Engineer: The target is a regulatory protein from Endozoicomonas montiporae, or possibly one domain of it: MKNNRITEAIEMLGLQKLATVCGVTYQAVKKWEKRGRLPRTEWTGETSYATQIEKATDGRISRKQLISTPSAE

The starting design is an 82-residue minibinder: QNHGRPFSAAETEEIADDAFVDFVQRNQALFEADPKLYRKLIRFFKRLRRRVVRERGYTAEEALRAFMDREMRAFVEEELSQ

Predicted complex (target, then binder):
């Protein structure tokens, strides 16, 4: 079983739209999917991809489902 | 997997980043309770990441991951002892 929330987001939005929403290449999104997680920059607080995905899916995939990071603020 | 060849810079970065995320997840309650400590760890990790990429001597993923884990654990233990 290799389903993850990144795969689910790709199925809902499409690969190109997900990449556009996050401001990244589709190759970056495919890497996220392969690893089953968002990149290190999300964990350090440098990026907010999980928030962008939650918004684009109208909350169908929540930020919390995509990543649980400690607050860096 | 690398058959005795050092990982490329990109491969080293990926392994180091995986080690960082794993370390944070294993210690999530600590960093949630102490955001200042977490910010210090992030700064330390960024320096450690640059060091291992510059040196690029690793040929085994498990060795690099173990090194990253030991360094981050030692850093956190030192900070908590202050």
């Amino acid at each position: 079983m290799k389903n993850n929330r990144i795969t689910e987001a790709i199925e809902m939005l499409g690969l190109q739209k997900l990449a556009t929403v996050c401001g990244v290449t589709y190759q970056a999104v495919k890497k996220w999917e392969k690893r089953g997680r968002l990149p290190r920059t999300e964990w350090t607080g440098e990026t907010s991809y999980a928030t962008q995905i939650e918004k684009a899916t109208d909350g169908r995939i929540s930020r919390k489902q995509l990543i649980s990071t400690p607050s860096a603020e | 997997q690398n058959h005795g060849r050092p990982f490329s810079a990109a491969e080293t970065e990926e392994i180091a980043d995986d080690a960082f995320v794993d370390f944070v997840q294993r210690n999530q309650a600590l960093f949630e309770a102490d955001p200042k400590l977490y910010r210090k760890l992030i700064r330390f990790f960024k320096r450690l990441r640059r060091r291992v990429v510059r040196e690029r001597g690793y040929t085994a993923e498990e060795a690099l991951r173990a090194f990253m884990d030991r360094e981050m654990r030692a850093f956190v233990e030192e900070e908590l002892s202050q």

How does it sit on the target?

Analyst: It has no reliably predicted placement, so its contacts are unknown. All structures here, and all verdicts on whether a mutation strengthens, weakens or maintains binding, come from computation rather than measurement. Each step modifies the best design so far, the parent sequence. Residues are the binder's unless assigned to the target.

Engineer: The first step is V21T/F31L, at two hydrophobic positions in helix 1. What happens?

Analyst: Computed binding goes down. Threonine adds a hydroxyl and leucine replaces an aromatic ring, so lost nonpolar surface may matter, but the two effects can't be separated.

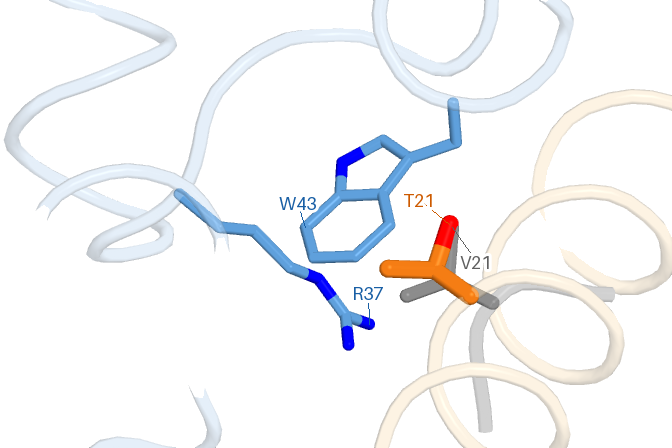
V21T is shown with target Arg37 and Trp43, with the old side chain gray, the new one orange and target residues blue. Only one of the repeated predictions is pictured each time, with dashes for its possible hydrogen bonds; only those that persist from model to model count as bonds in the text.

Engineer: What about F20T alone, in the same helix?

Analyst: It is expected to hurt. A small polar side chain may fail to fill the space of the ring, though no dependable contacts confirm that.

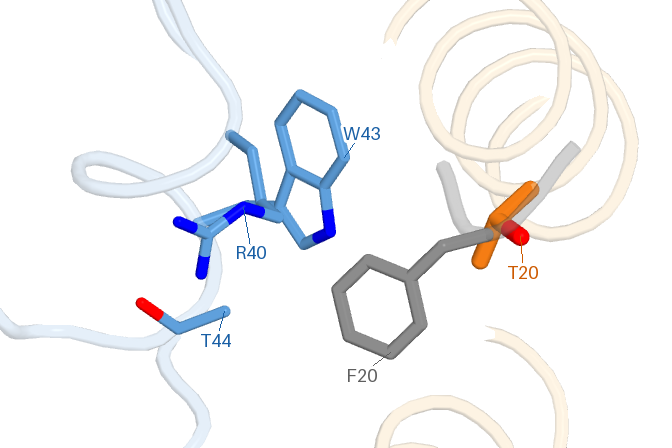
F20T is shown with target Arg40, Trp43 and Thr44.

Engineer: D17L/K46R removes an acid from helix 1 and keeps a positive charge in helix 2. How does it fare?

Analyst: The calculation disfavors the pair. With the binder's placement unsettled, the cause is unclear.

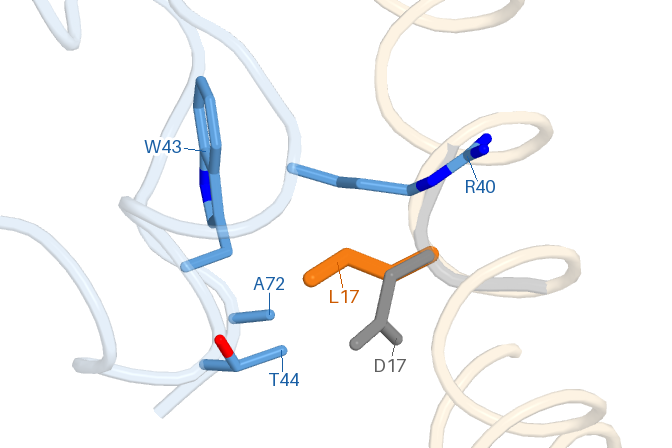
D17L is shown with target Arg40, Trp43, Thr44 and Ala72, the old binder overlaid on the new pose.

Engineer: And V21D/Q25Y, putting an acid and an aromatic ring into helix 1?

Analyst: That is predicted to destabilize the complex. Both polar replacements of Val21 occur in disfavored designs, hinting at a nonpolar preference, but neither comes alone.

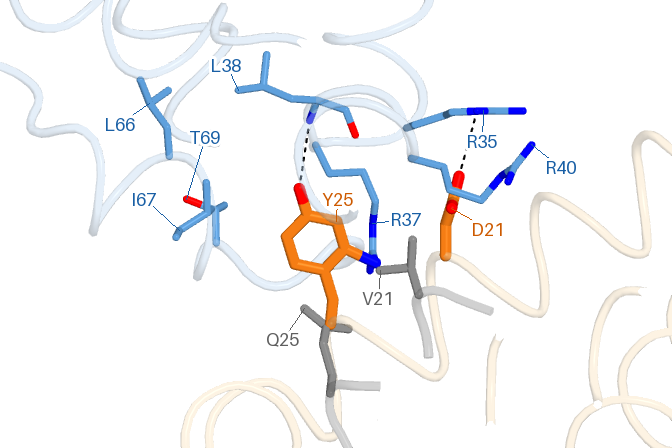
V21D/Q25Y is shown with target Arg35, Arg37, Leu38, Arg40, Leu66, Ile67 and Thr69.

Engineer: D18S trades a helix 1 carboxylate for a small hydroxyl. Does it matter?

Analyst: Computed binding is about the same, and the parent sequence stays. A design without a defined interface says little about that charge's value.

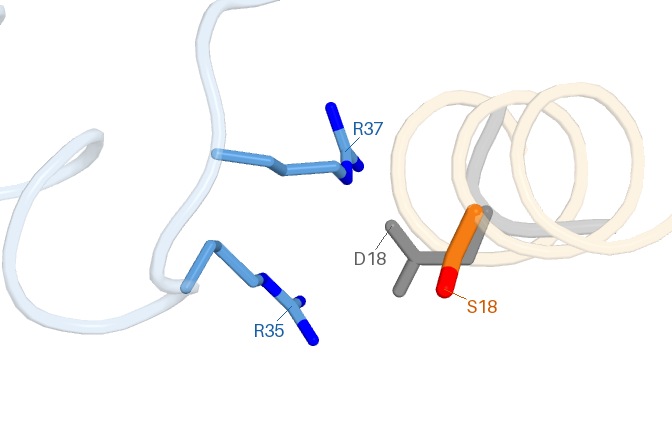
D18S appears with target Arg35 and Arg37.

Engineer: What does I42V do in helix 2?

Analyst: It leaves the prediction essentially level and isn't kept. Valine is one carbon smaller but still branched and hydrophobic, which may explain the tolerance.

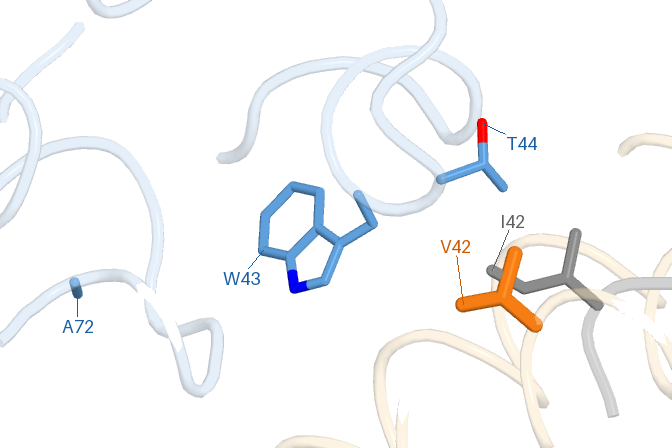
I42V appears with target Trp43, Thr44 and Ala72.

Engineer: How about D17W, replacing a short acid with a bulky indole?

Analyst: Computed binding falls. This isolates position 17, although either lost charge or added bulk could be responsible.

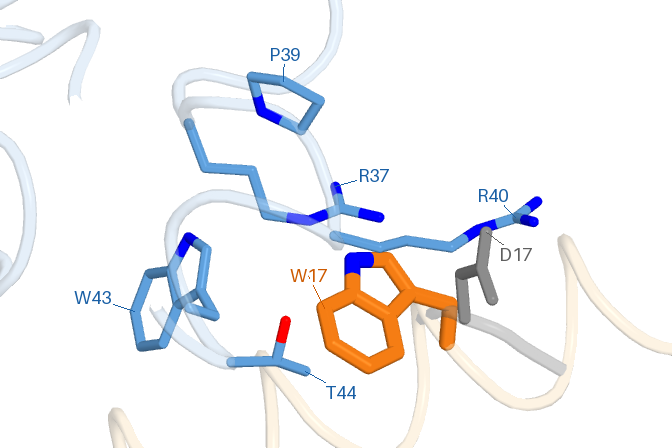
D17W appears with target Arg37, Pro39, Arg40, Trp43 and Thr44.

Engineer: E14I/F31I puts isoleucine at two distant sites in helix 1. What is the verdict?

Analyst: It is disfavored by the calculation. An acid and a ring disappear together, and no trustworthy contacts show which matters.

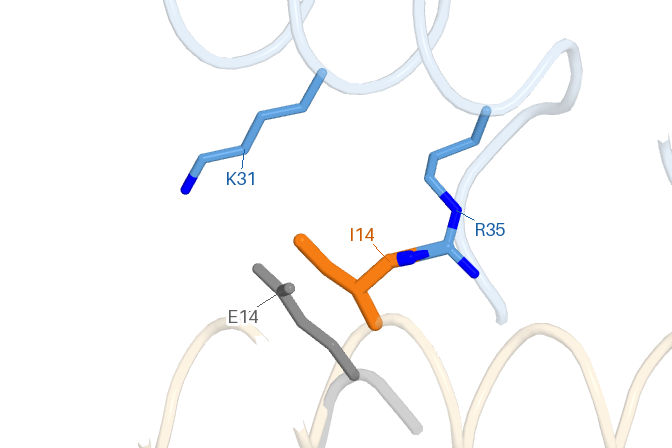
E14I appears with target Lys31 and Arg35.

Engineer: What about D17V/Q25K/Y38H/R49N, with two mutations each in helices 1 and 2?

Analyst: The set is expected to hurt. Losing Asp17 again accompanies a decline, consistent with a useful acid there, though the other mutations cloud the inference.

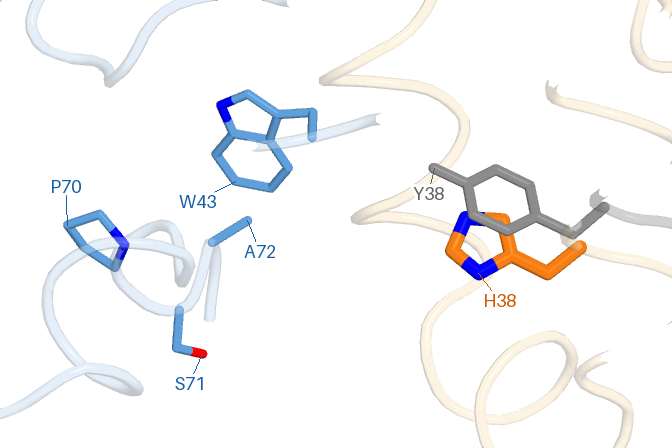
Y38H is drawn with target Trp43, Pro70, Ser71 and Ala72.

Engineer: Q25M/Y38F removes an amide from helix 1 and a hydroxyl from helix 2. Any effect?

Analyst: Predicted binding hardly moves, so neither is carried forward. Those polar groups seem dispensable in this poorly placed design, unless their effects cancel.

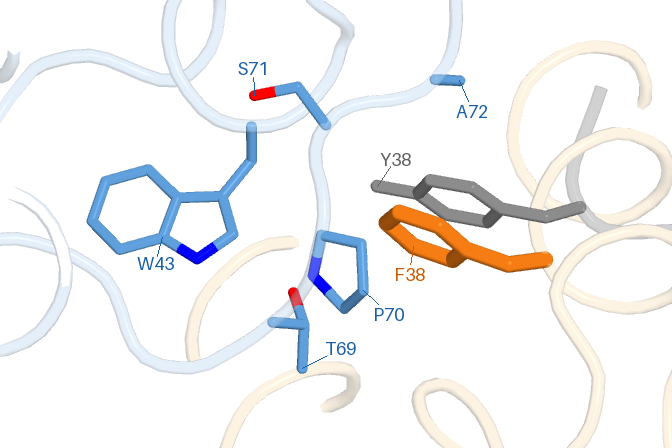
Y38F is drawn with target Trp43, Thr69, Pro70, Ser71 and Ala72.

Engineer: And Q28S/E32L/Y38S/F45W, altering late helix 1 and two helix 2 aromatics?

Analyst: Together they are predicted to destabilize the complex. One ring vanishes and another grows, which might disturb packing, but the placement is too uncertain to tell.

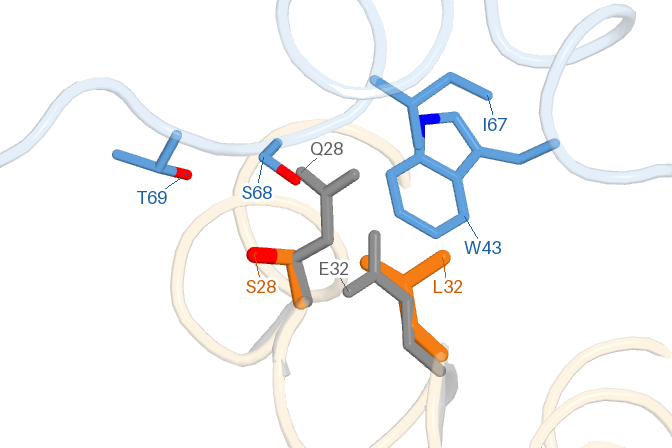
Q28S/E32L is drawn with target Trp43, Ile67, Ser68 and Thr69, the old binder overlaid on the new pose.

Engineer: D18E/Q25R/K46D/R49M makes helix 1 more positive and helix 2 more negative. How does that come out?

Analyst: Computed binding drops. There are no reliable contacts to explain why.

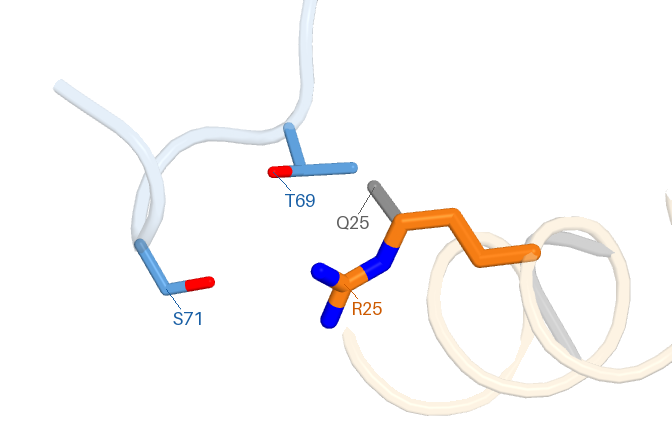
Q25R is drawn with target Thr69 and Ser71, the old binder overlaid on the new pose.

Engineer: Q25M/I42L pairs the earlier methionine with different branching in helix 2. What follows?

Analyst: The calculation disfavors it. Q25M is tolerated alongside Y38F, so suspicion falls on Leu42, without proof.

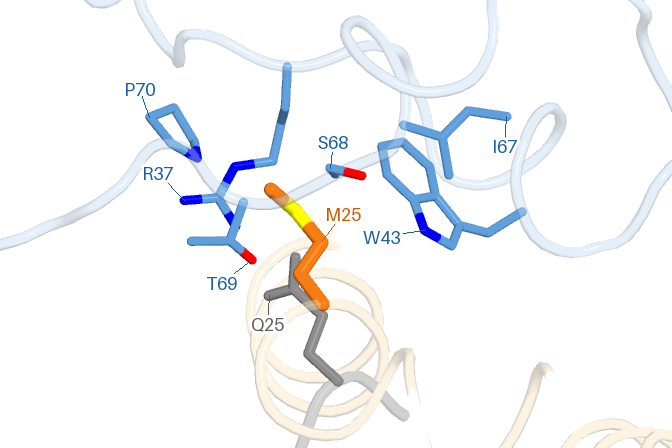
Q25M is shown with target Arg37, Trp43, Ile67, Ser68, Thr69 and Pro70.

Engineer: What about F45V/R49K, shrinking a hydrophobic side chain and exchanging basic residues in helix 2?

Analyst: It is expected to hurt, and the starting design remains the parent sequence. Losing the ring could cost packing, but the contacts are undetermined.

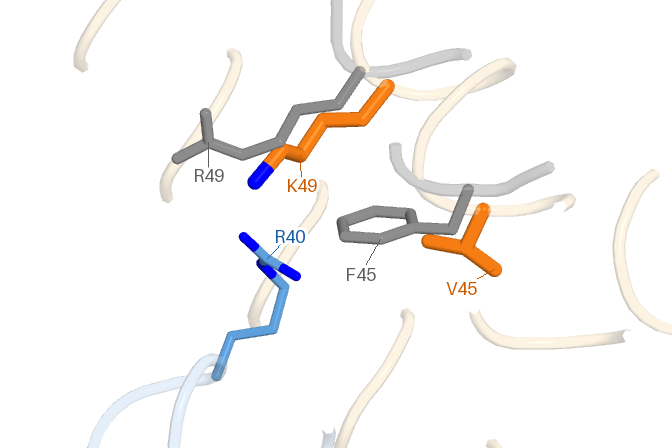
F45V/R49K is shown with target Arg40.

Engineer: K46F replaces a helix 2 lysine, whose contacts are unknown, with an aromatic ring. What happens?

Analyst: Computed binding goes up sharply, and this becomes the parent sequence. The binder now has a well-defined placement, with Phe46 resting against target Arg40 and Thr44. A ring can cover the arginine's flat guanidinium or hydrocarbon stem and the threonine's methyl, whereas lysine may repel the arginine. Asp46 also removes the positive charge, yet belongs to a disfavored set, as does Arg46. That suggests the packing matters, though both come with other mutations.

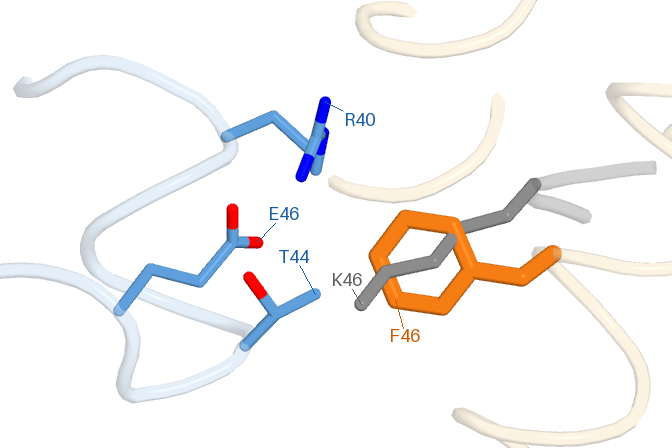
K46F is shown with target Arg40, Thr44 and Glu46.

Engineer: Next is Y38D/F45Y in helix 2. Tyr38 hydrogen-bonds to the backbone of target Trp43, and Phe45 lies against target Arg40. How does it fare?

Analyst: It is predicted to destabilize the complex greatly and is dropped. The binder loses its defined placement. Aspartate may be too short to reach Trp43 and costly to shield from water, or the added hydroxyl at 45 may crowd the packing. Either or both could contribute.

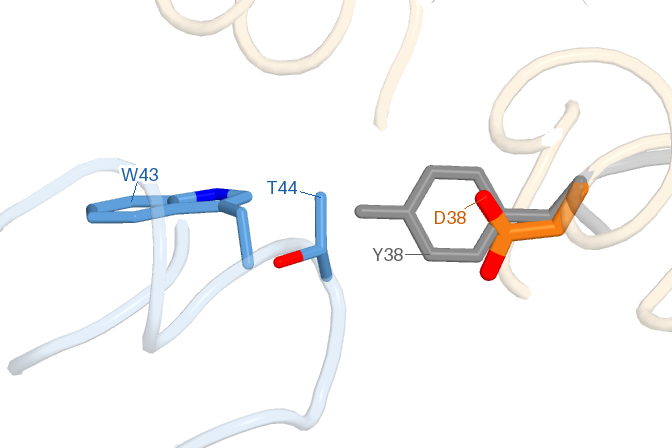
Y38D appears with target Trp43 and Thr44, the variant overlaid on the earlier design's pose.

Engineer: And K36R? Lys36, early in helix 2, makes no persistent contact with the target.

Analyst: Computed binding holds about steady, so Lys36 stays. Arginine finds no lasting partner either, as might be expected for a charge-preserving swap outside the interface.

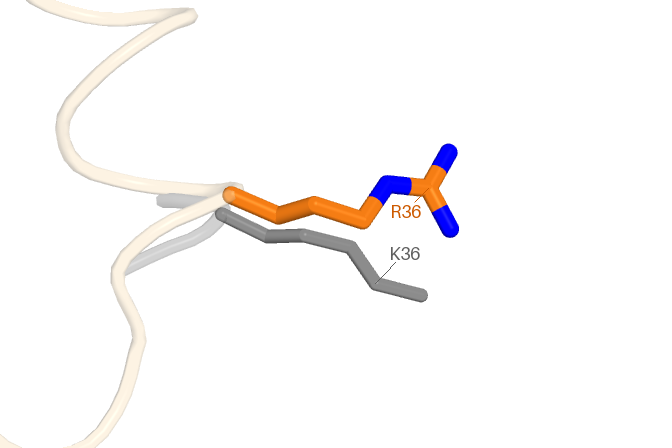
K36R appears with no target residue near enough to draw.

Engineer: D18E/Q25L changes helix 1. Asp18 forms salt bridges with target Arg35 and Arg37, plus a backbone hydrogen bond to the latter. Gln25 hydrogen-bonds to target Arg37 and touches target Trp43 and Thr69. What is the result?

Analyst: The pair is favored by the calculation and joins the parent sequence. Glu18 preserves the aspartate's interactions and adds packing against target Arg35. Leu25 retains only the contact with target Trp43, while Val24 loses its own contact with that ring. Leucine may suit the indole better than a polar amide does, or glutamate's reach may help. With several contacts lost, the gain isn't fully explained.

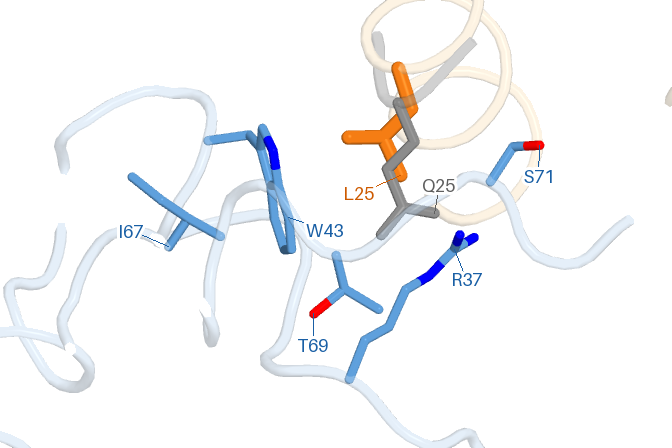
Q25L appears with target Arg37, Trp43, Ile67, Thr69 and Ser71.

Engineer: What of E18D/R26A/D34N/Y38M? Glu18 engages target Arg35 and Arg37, and Tyr38 bonds to the backbone of target Trp43. Arg26 in helix 1 and Asp34 in the following loop have no stable target partners.

Analyst: This set is expected to help, and all four are kept. Asp18 retains the salt bridges and backbone hydrogen bond but gives up the packing on target Arg35. Met38 only grazes target Trp43, while Leu25 gains contact with target Arg37. Evidently neither the longer acid nor the tyrosine's hydrogen bond is essential. The helices may settle differently, but the contacts don't identify a responsible mutation.

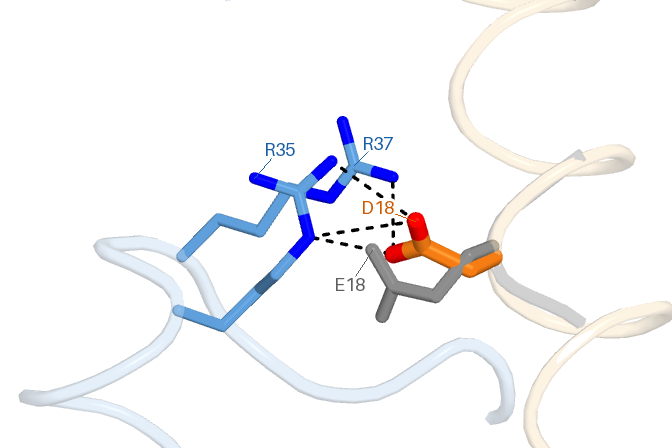
E18D appears with target Arg35 and Arg37.

Engineer: Which design comes out best overall?

Analyst: The one carrying Q25L/R26A/D34N/Y38M/K46F, with position 18 back at aspartate: QNHGRPFSAAETEEIADDAFVDFVLANQALFEANPKLMRKLIRFFFRLRRRVVRERGYTAEEALRAFMDREMRAFVEEELSQ

Its computed binding is far better than the starting design's, and its interface is predicted with confidence.

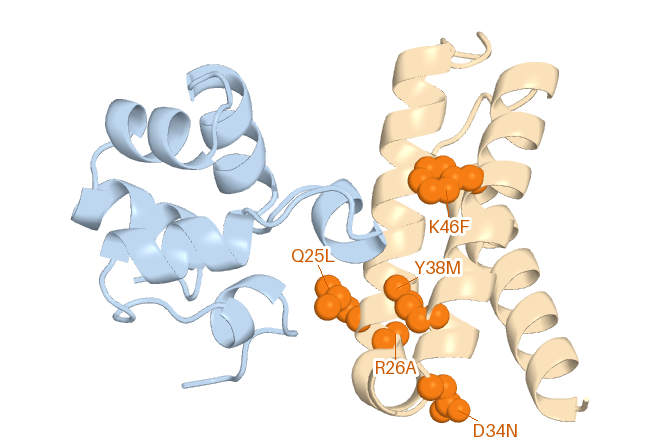
The final complex shows the target in pale blue and the binder in pale orange, with side chains that differ from the start as orange spheres.

Engineer: So what does this target want from a binder?

Analyst: The predictions favor aromatic packing around target Arg40, supplied by Phe20, Phe45 and Phe46. Phe20 and Phe46 also meet target Thr44, as does Ile42. The clearest evidence is for phenylalanine at 46, which alone produces a large gain in computed binding.

They also favor acids facing the target's basic residues. Asp17 pairs with target Arg40, Glu14 with target Lys31, and Asp18 and Asp22 with target Arg35 and Arg37. Either acid fits at 18, although serine there makes little difference in the starting design.

Nonpolar side chains suit 21 and 25, where valine and leucine lie against target Arg37 and Trp43. Leu25 also reaches target Ser68, and Gln28 supplies hydrogen bonds to that serine and to the backbone of target Ile67.

The predictions argue against a small polar residue at 20 or a bulky hydrophobic one at 17. More tentatively, because the mutations come in groups, they discourage polar residues at 21, aspartate at 38 and replacing Phe45. Arg49 sits close to the like-charged target Arg40, but every set replacing it is disfavored, so removing it has no demonstrated benefit. Overall, they favor surrounding the target's arginines with nonpolar surface while offering nearby carboxylates to balance their charge.